Researcher: The site on the small subunit of exodeoxyribonuclease VII from a Clostridiaceae bacterium is largely helical, with greasy side chains interspersed among polar and charged ones. How does a small two-helix binder cover the former while accommodating the latter?

The target sequence is MKKEKSKLEELIIDKEPESFQKALDEIAKIVDELESTQNDLERSVKLFKRGSFLNKWAEAYLNEMEEEIKKITDSEV

The starting binder is SKKKKKKRYLKEFKKYAKRLRKTERRVDRLIAAAPSGSEIARQARRKRRAVRALLRPAEERIEELEEELEEEED

In silico complex, binder last:
């Protein structure tokens, strides 16, 4: 198995996060790195790619939760 | 060239900013539809905060690159 540090340096764009909270935590770290490495455009693109994937993943989670809540609310009324 | 690389990066940043803005609008709708004080509303607001936090540096990078490219174009 390859080292985790090597994967972090390559930034695995489409690796699914372990949870919704972990996805948001990773986005915060991405923002911190973006603010400190503004001169590295190639790194910035990779960071935005990862952030975009995490946002899309977290959005799908919230959409499913909302749909389930709507169904429960409609059934109970 | 360096100018061509900047144009490529500008397109990438615009692509991600556009996706983030679309996501922000969707999250706003989810927050409005979710029950007030619910866990999903709370998590949706956290998601919106994360989206906005990414948008800020993305828009700054776009603005900087556009200014640099305009100064470099004839």
């Amino acid at each position: 198995m390859k080292k985790e540090k090597s994967k972090l340096e390559e930034l695995i764009i489409d690796k699914e996060p372990e949870s919704f909270q972990k996805a948001l935590d990773e986005i915060a770290k991405i923002v911190d790195e973006l603010e400190s490495t503004q001169n590295d455009l190639e790194r910035s693109v990779k960071l935005f790619k990862r952030g975009s994937f995490l946002n899309k993943w977290a959005e799908a989670y919230l959409n499913e939760m909302e749909e389930e809540i709507k169904k429960i609310t409609d059934s109970e009324v | 060239s360096k100018k061509k690389k900047k144009k490529r990066y500008l397109k990438e940043f615009k692509k991600y900013a556009k996706r983030l803005r679309k996501t922000e609008r969707r999250v706003d709708r989810l927050i409005a539809a979710a029950p007030s004080g619910s866990e999903i509303a709370r998590q949706a607001r956290r998601k919106r905060r994360a989206v906005r936090a990414l948008l800020r540096p993305a828009e700054e990078r776009i603005e900087e690159l556009e200014e640099e490219l305009e100064e470099e174009e004839d």

Modeller: Every structure and effect on binding here is a computed estimate, presumably reasonable but not measured.

Researcher: The first candidate is L30G+L54I. The binder's L30, on helix 1, rests against target L62 and E66, and its L54, on helix 2, against I27 and V31.

Modeller: The pair is predicted to diminish binding, and no reliable pose emerges. Glycine removes a side chain and tends to loosen helices, while isoleucine branches closer to the backbone than leucine. Either could be responsible.

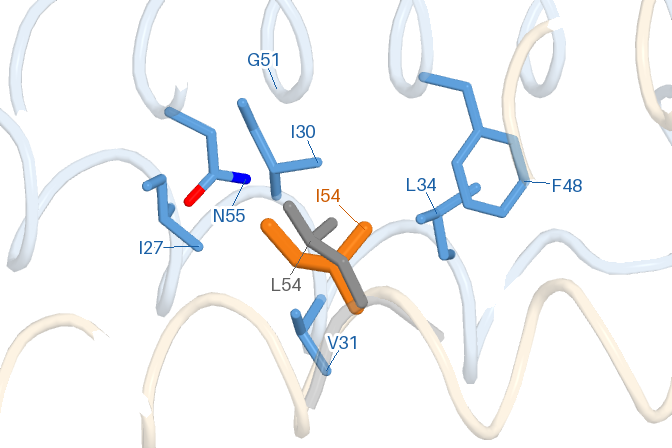
L54I, laid onto the earlier design's pose, near target I27, V31 and F48, with the old side chain gray, the new one orange and target residues blue. Here and below, any dashes link polar atoms that lie close in one sampled model; the discussion ignores those that don't recur across predictions.

Researcher: What about L20W? The binder's L20, on helix 1, only grazes target N55.

Modeller: The predicted effect is strongly positive, making this the best design so far. Tryptophan lies against target F48 and S52, probably covering surface that leucine cannot reach. Elsewhere, binder K47 gains contact with target E59, and binder R19 no longer sits near the like charge of target K56.

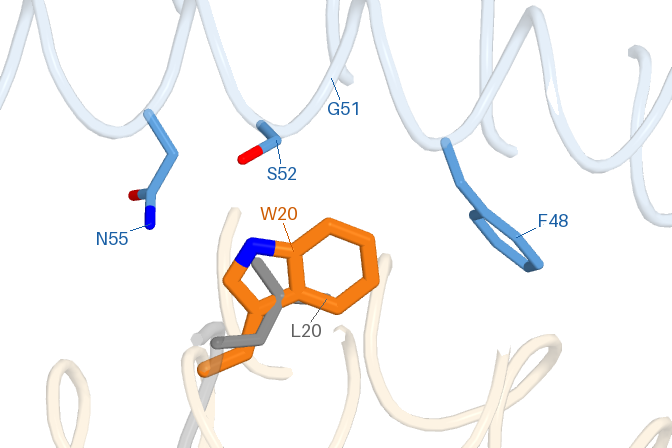
L20W beside target F48, G51, S52 and N55.

Researcher: On helix 2, I40 touches target M65, E66 and I69. What does I40L do?

Modeller: It is predicted to boost binding and is carried forward. Leucine keeps the same partners, so the contacts don't explain the gain. Its shape may fit better, and it generally suits a helix better than isoleucine.

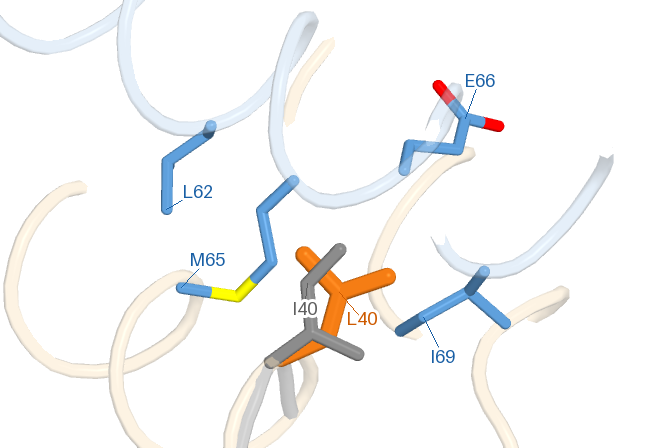
I40L with target L62, M65, E66 and I69.

Researcher: And L54Y? That leucine now nestles against target I27, V31 and G51.

Modeller: This candidate is predicted to bind far more weakly, with no dependable pose. A long ring ending in a hydroxyl plausibly fits poorly into this nonpolar space, so leucine stays.

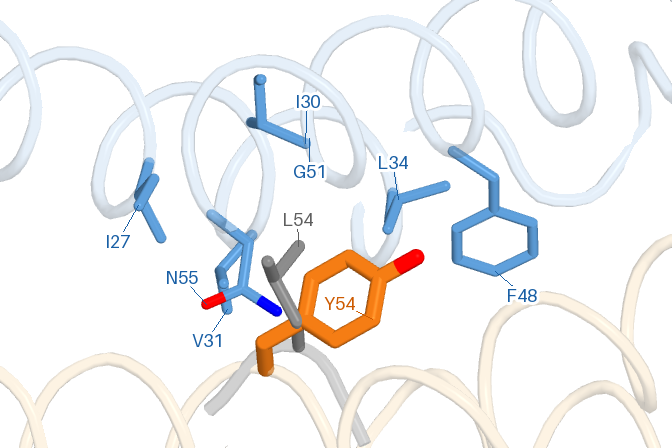
L54Y among target I27, V31, F48 and G51.

Researcher: Consider Y9I+R46A. Y9, on helix 1, covers target L41, E42 and V45, while R46, on helix 2, leans on L24.

Modeller: Together they are predicted to diminish binding sharply. Isoleucine keeps target L41 and V45 but loses E42, and alanine scarcely reaches L24. Both cover less surface, though this pair alone cannot show which loss matters.

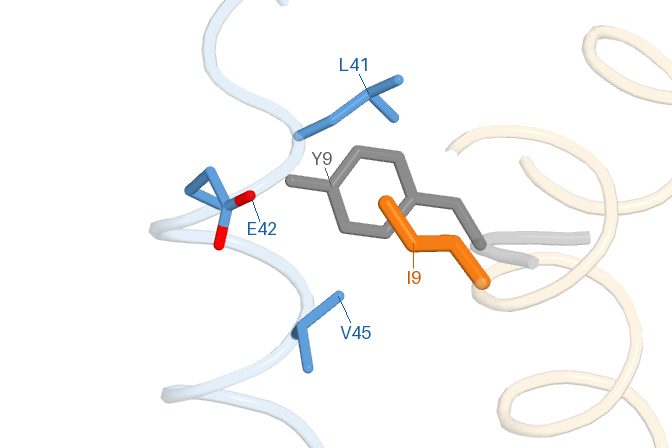
Y9I next to target L41, E42 and V45.

Researcher: How about R26A+L30F? On helix 1, R26 forms a salt bridge with target E59, and L30 meets L62 and E66.

Modeller: The predicted effect is strongly negative, and the binder has no trustworthy placement. Alanine cannot make the salt bridge, and phenylalanine may crowd its neighbours, but their effects can't be separated.

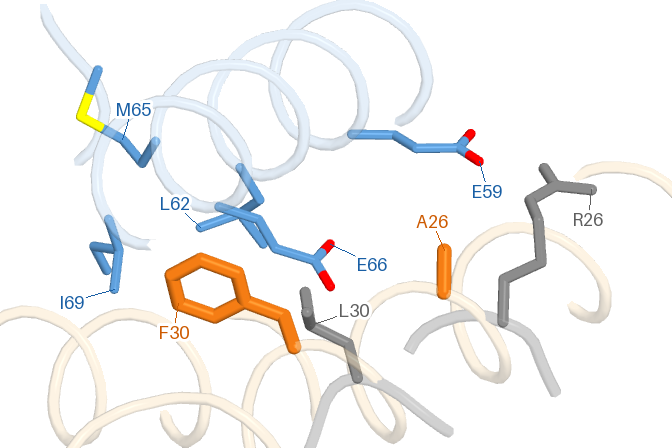
R26A+L30F near target E59, L62 and E66.

Researcher: What if L54T replaces the leucine touching target I27, V31 and G51?

Modeller: It is predicted to bind much more weakly, and its pose is uncertain. Threonine is shorter, more polar and branched near the backbone. Alongside the tyrosine result, this suggests the spot needs leucine's size and greasiness.

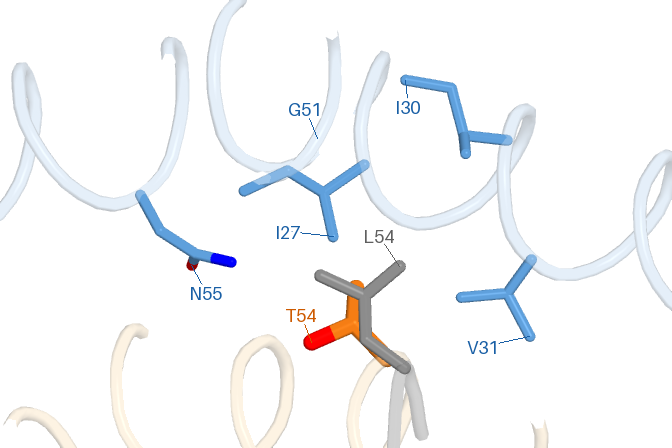
L54T facing target I27, V31 and G51.

Researcher: Take Y16I+P57Y. Y16, on helix 1, lies along target F48, K49 and S52, and P57, on helix 2, touches L34.

Modeller: The combination is predicted to diminish binding greatly, leaving no convincing pose. It removes a flat ring from one position and puts a bulky one into another. Lost packing or crowding could each account for that, and neither substitution is kept.

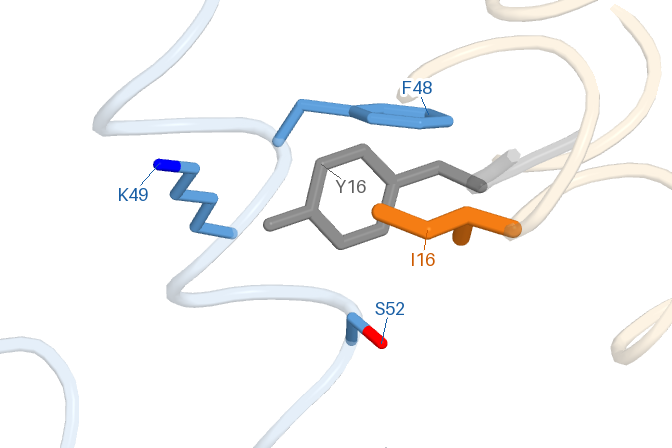
Y16I alongside target F48, K49 and S52.

Researcher: Next is R19E+W20F, both on helix 1. R19 just brushes target S52, while W20 sits on F48 and S52.

Modeller: This candidate is predicted to bind more tightly and becomes the best design so far. Glutamate hydrogen-bonds to target S52, and phenylalanine retains tryptophan's partners. Binder T23 now packs and hydrogen-bonds with target N55, and binder P57 reaches target F48. A negative charge may suit the nearby target K56, and a smaller ring may let the helices settle, but neither substitution can take sole credit.

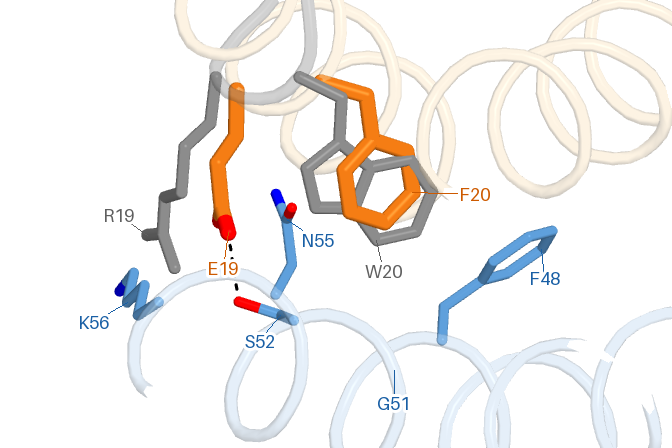
R19E+W20F with target F48, S52, N55 and K56.

Researcher: Y9 still spans target L41, E42 and V45. What happens with Y9H?

Modeller: Predicted binding is about the same, so tyrosine stays. Histidine keeps those partners, and binder R61 gains a hydrogen bond to the backbone of target T37. A smaller flat ring appears to be enough.

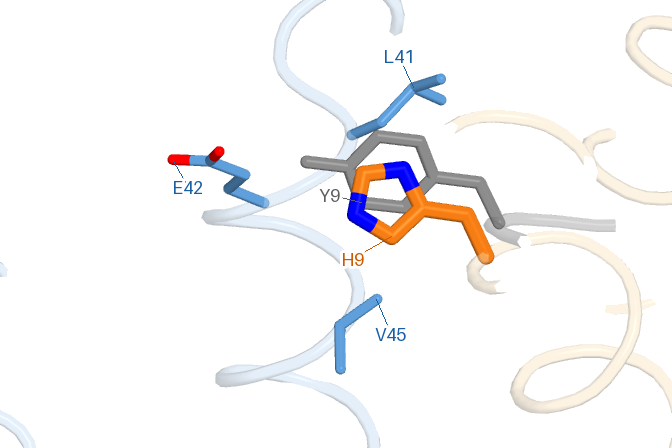
Y9H against target L41, E42 and V45.

Researcher: And A53G, where the alanine on helix 2 touches target V31?

Modeller: The predicted effect is neutral, and alanine remains. Glycine hardly reaches V31, suggesting that this small contact contributes little.

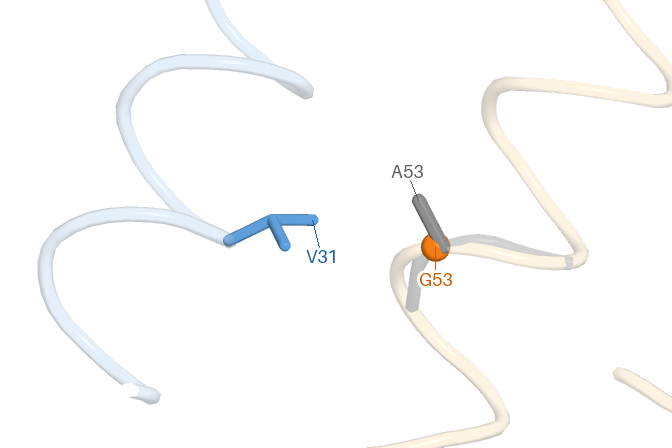
A53G near target V31.

Researcher: What about Y16F, at the tyrosine lying on target F48, K49 and S52?

Modeller: It is predicted to leave binding essentially unchanged and isn't adopted. Phenylalanine keeps the same contacts, so the ring probably matters more than the hydroxyl.

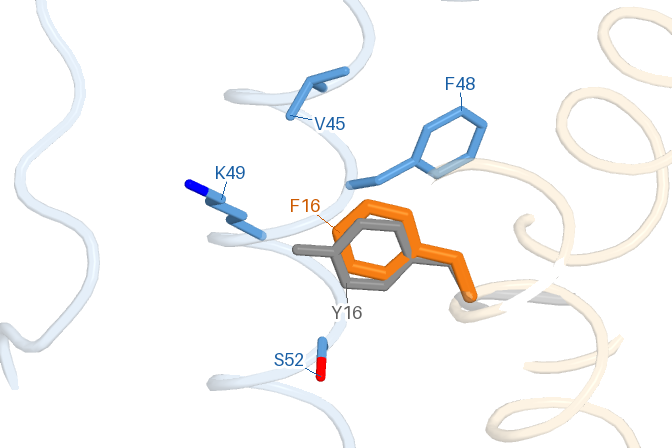
Y16F beside target V45, F48, K49 and S52.

Researcher: K5, early in helix 1, has no persistent contact with the target. How does K5R fare?

Modeller: No real change in binding is predicted, so lysine stays. Arginine preserves the charge and likewise finds no lasting partner.

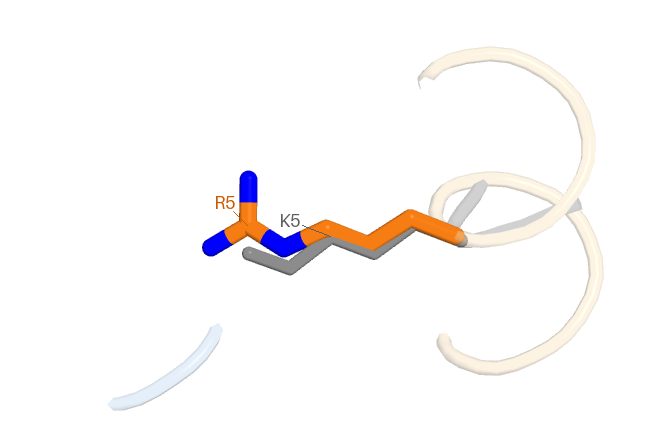
K5R, with no target residue close enough to be drawn.

Researcher: On helix 2, Q43 rests on the target's F20. What does Q43E do?

Modeller: This candidate is predicted to bind about as tightly and isn't kept. Glutamate touches the same ring, presumably because the contact depends more on the side chain's length than its charge.

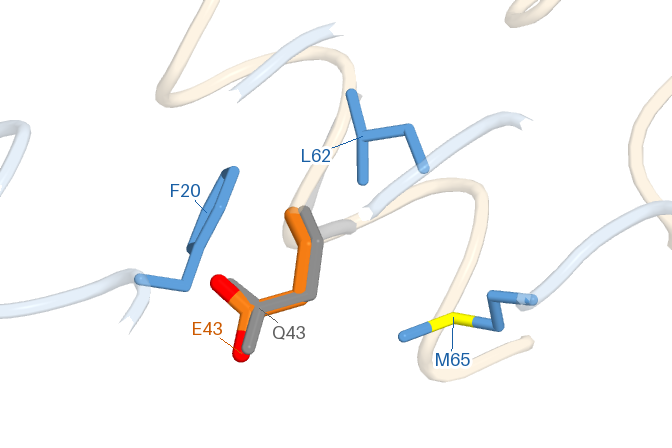
Q43E near target F20, L62 and M65.

Researcher: Now consider Y16F+R46A. Y16 contacts target F48, K49 and S52, and R46 contacts L24.

Modeller: The predicted effect is negligible, and the best design so far stands. Phenylalanine holds its contacts, while alanine nearly loses target L24. Since Y16F alone is neutral, R46 looks dispensable here. That points toward Y9I as the trouble in Y9I+R46A, although that candidate has a different background.

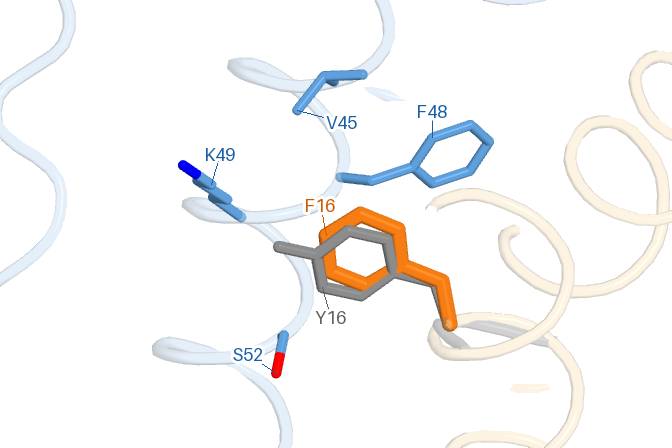
Y16F with target V45, F48, K49 and S52.

Researcher: F13, on helix 1, sits among target L41, S44, V45 and F48. What about F13W?

Modeller: It is predicted to diminish binding severely, so phenylalanine stays. Tryptophan keeps those partners and binder F20 gains target G51, but binder P57 loses target F48. The larger ring may disturb how the binder's helices close around F48, though the contacts hardly explain so large a drop.

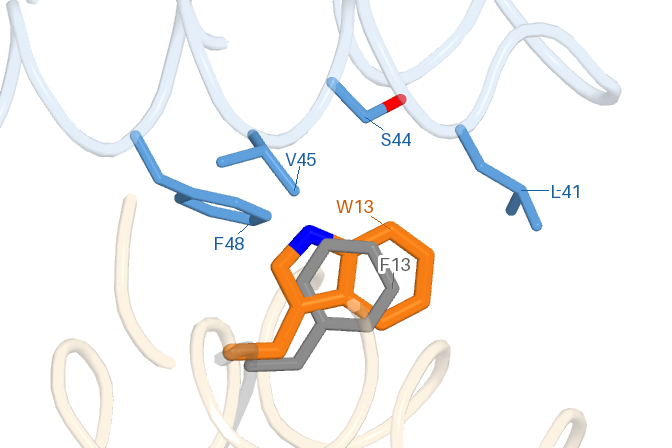
F13W among target L41, S44, V45 and F48.

Researcher: And L30V, at the leucine touching target L62 and E66?

Modeller: Binding is predicted to hold roughly steady, and leucine is retained. Valine only skims target E66, and both it and binder L40 lose target L62. Some shrinkage seems tolerable here, which doesn't settle how glycine or phenylalanine would fare alone.

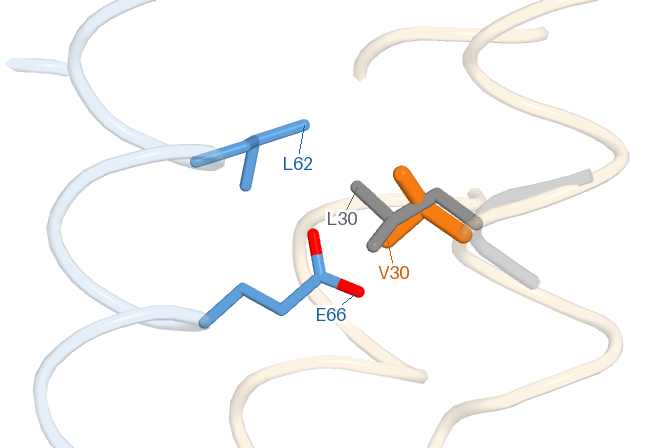
L30V near target L62 and E66.

Researcher: K47, on helix 2, runs past target F20, N55, A58, E59 and L62, hydrogen-bonding to N55. What is the effect of K47N?

Modeller: The predicted effect is about nil, and lysine remains. Asparagine touches only target L62, and binder T23 loses its packing and hydrogen bond with target N55. The contacts don't explain this tolerance, but it warns that a well-connected residue need not be essential.

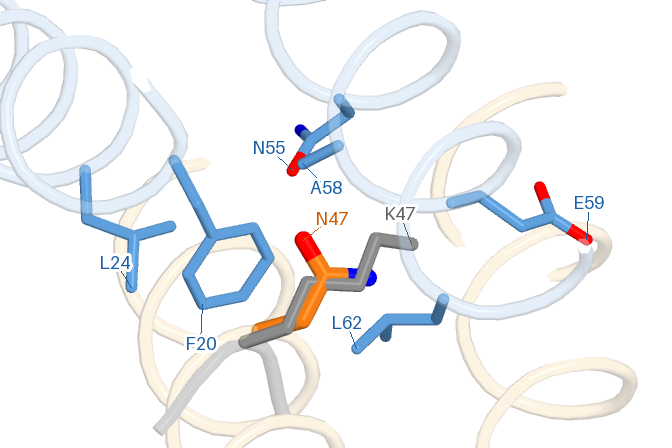
K47N with target F20, N55, E59 and L62.

Researcher: What about P57A+R61S, on helix 2? P57 touches target L34 and F48. R61 lies against L34 and Q38, and hydrogen-bonds to S44 and the L34 backbone.

Modeller: The pair is predicted to bind about equally well and isn't carried forward. Alanine keeps proline's partners, while serine gives up arginine's contacts and touches target F48. Those hydrogen bonds may add little, perhaps because water competes for them, or the two substitutions may offset each other.

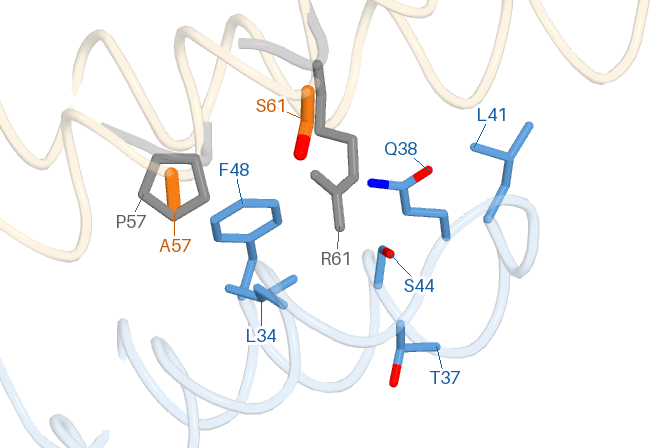
P57A+R61S near target L34, Q38, S44 and F48.

Researcher: Which design is best overall?

Modeller: The one carrying R19E+L20F+I40L, with position 20 reached by way of tryptophan. It is predicted to bind far more tightly than the starting binder, with a confidently modelled interface.

Its sequence is SKKKKKKRYLKEFKKYAKEFRKTERRVDRLIAAAPSGSELARQARRKRRAVRALLRPAEERIEELEEELEEEED

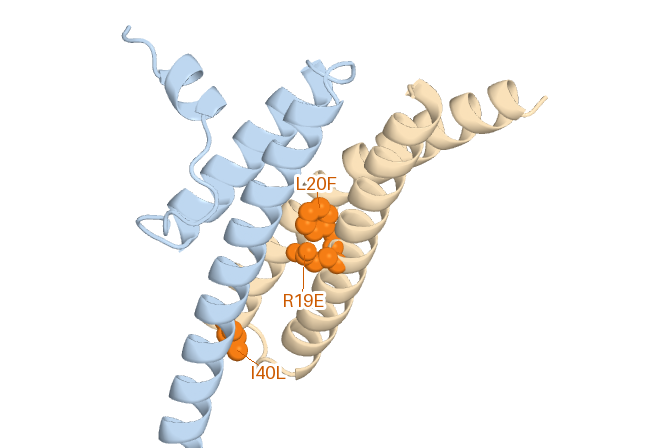
The whole final complex, with the target pale blue, the binder pale orange and side chains that differ from the start as orange spheres.

Researcher: So what does this target want from a binder?

Modeller: The predictions favor well-fitted nonpolar packing, especially around target F48. On binder helix 1, that means phenylalanine at 13 and an aromatic ring at 20, with phenylalanine there and glutamate at 19 the best combination seen. Flat rings also appear to suit position 16, as tyrosine or phenylalanine, and position 9, as tyrosine or histidine.

On helix 2, they favor leucine at 54, against target I27, V31 and G51, and leucine at 40, against target M65 and I69. Binder position 30 accepts leucine or valine, and 57 proline or alanine. The R26 salt bridge to target E59 is sensible to keep, though its value is never isolated. Binder positions 5, 43, 46, 47, 53 and 61 look more forgiving.

The predictions argue against tryptophan at 13 and tyrosine or threonine at 54. Isoleucine at 9, 16 or 54, glycine or phenylalanine at 30, and tyrosine at 57 also warrant caution, although each appears only in a paired substitution.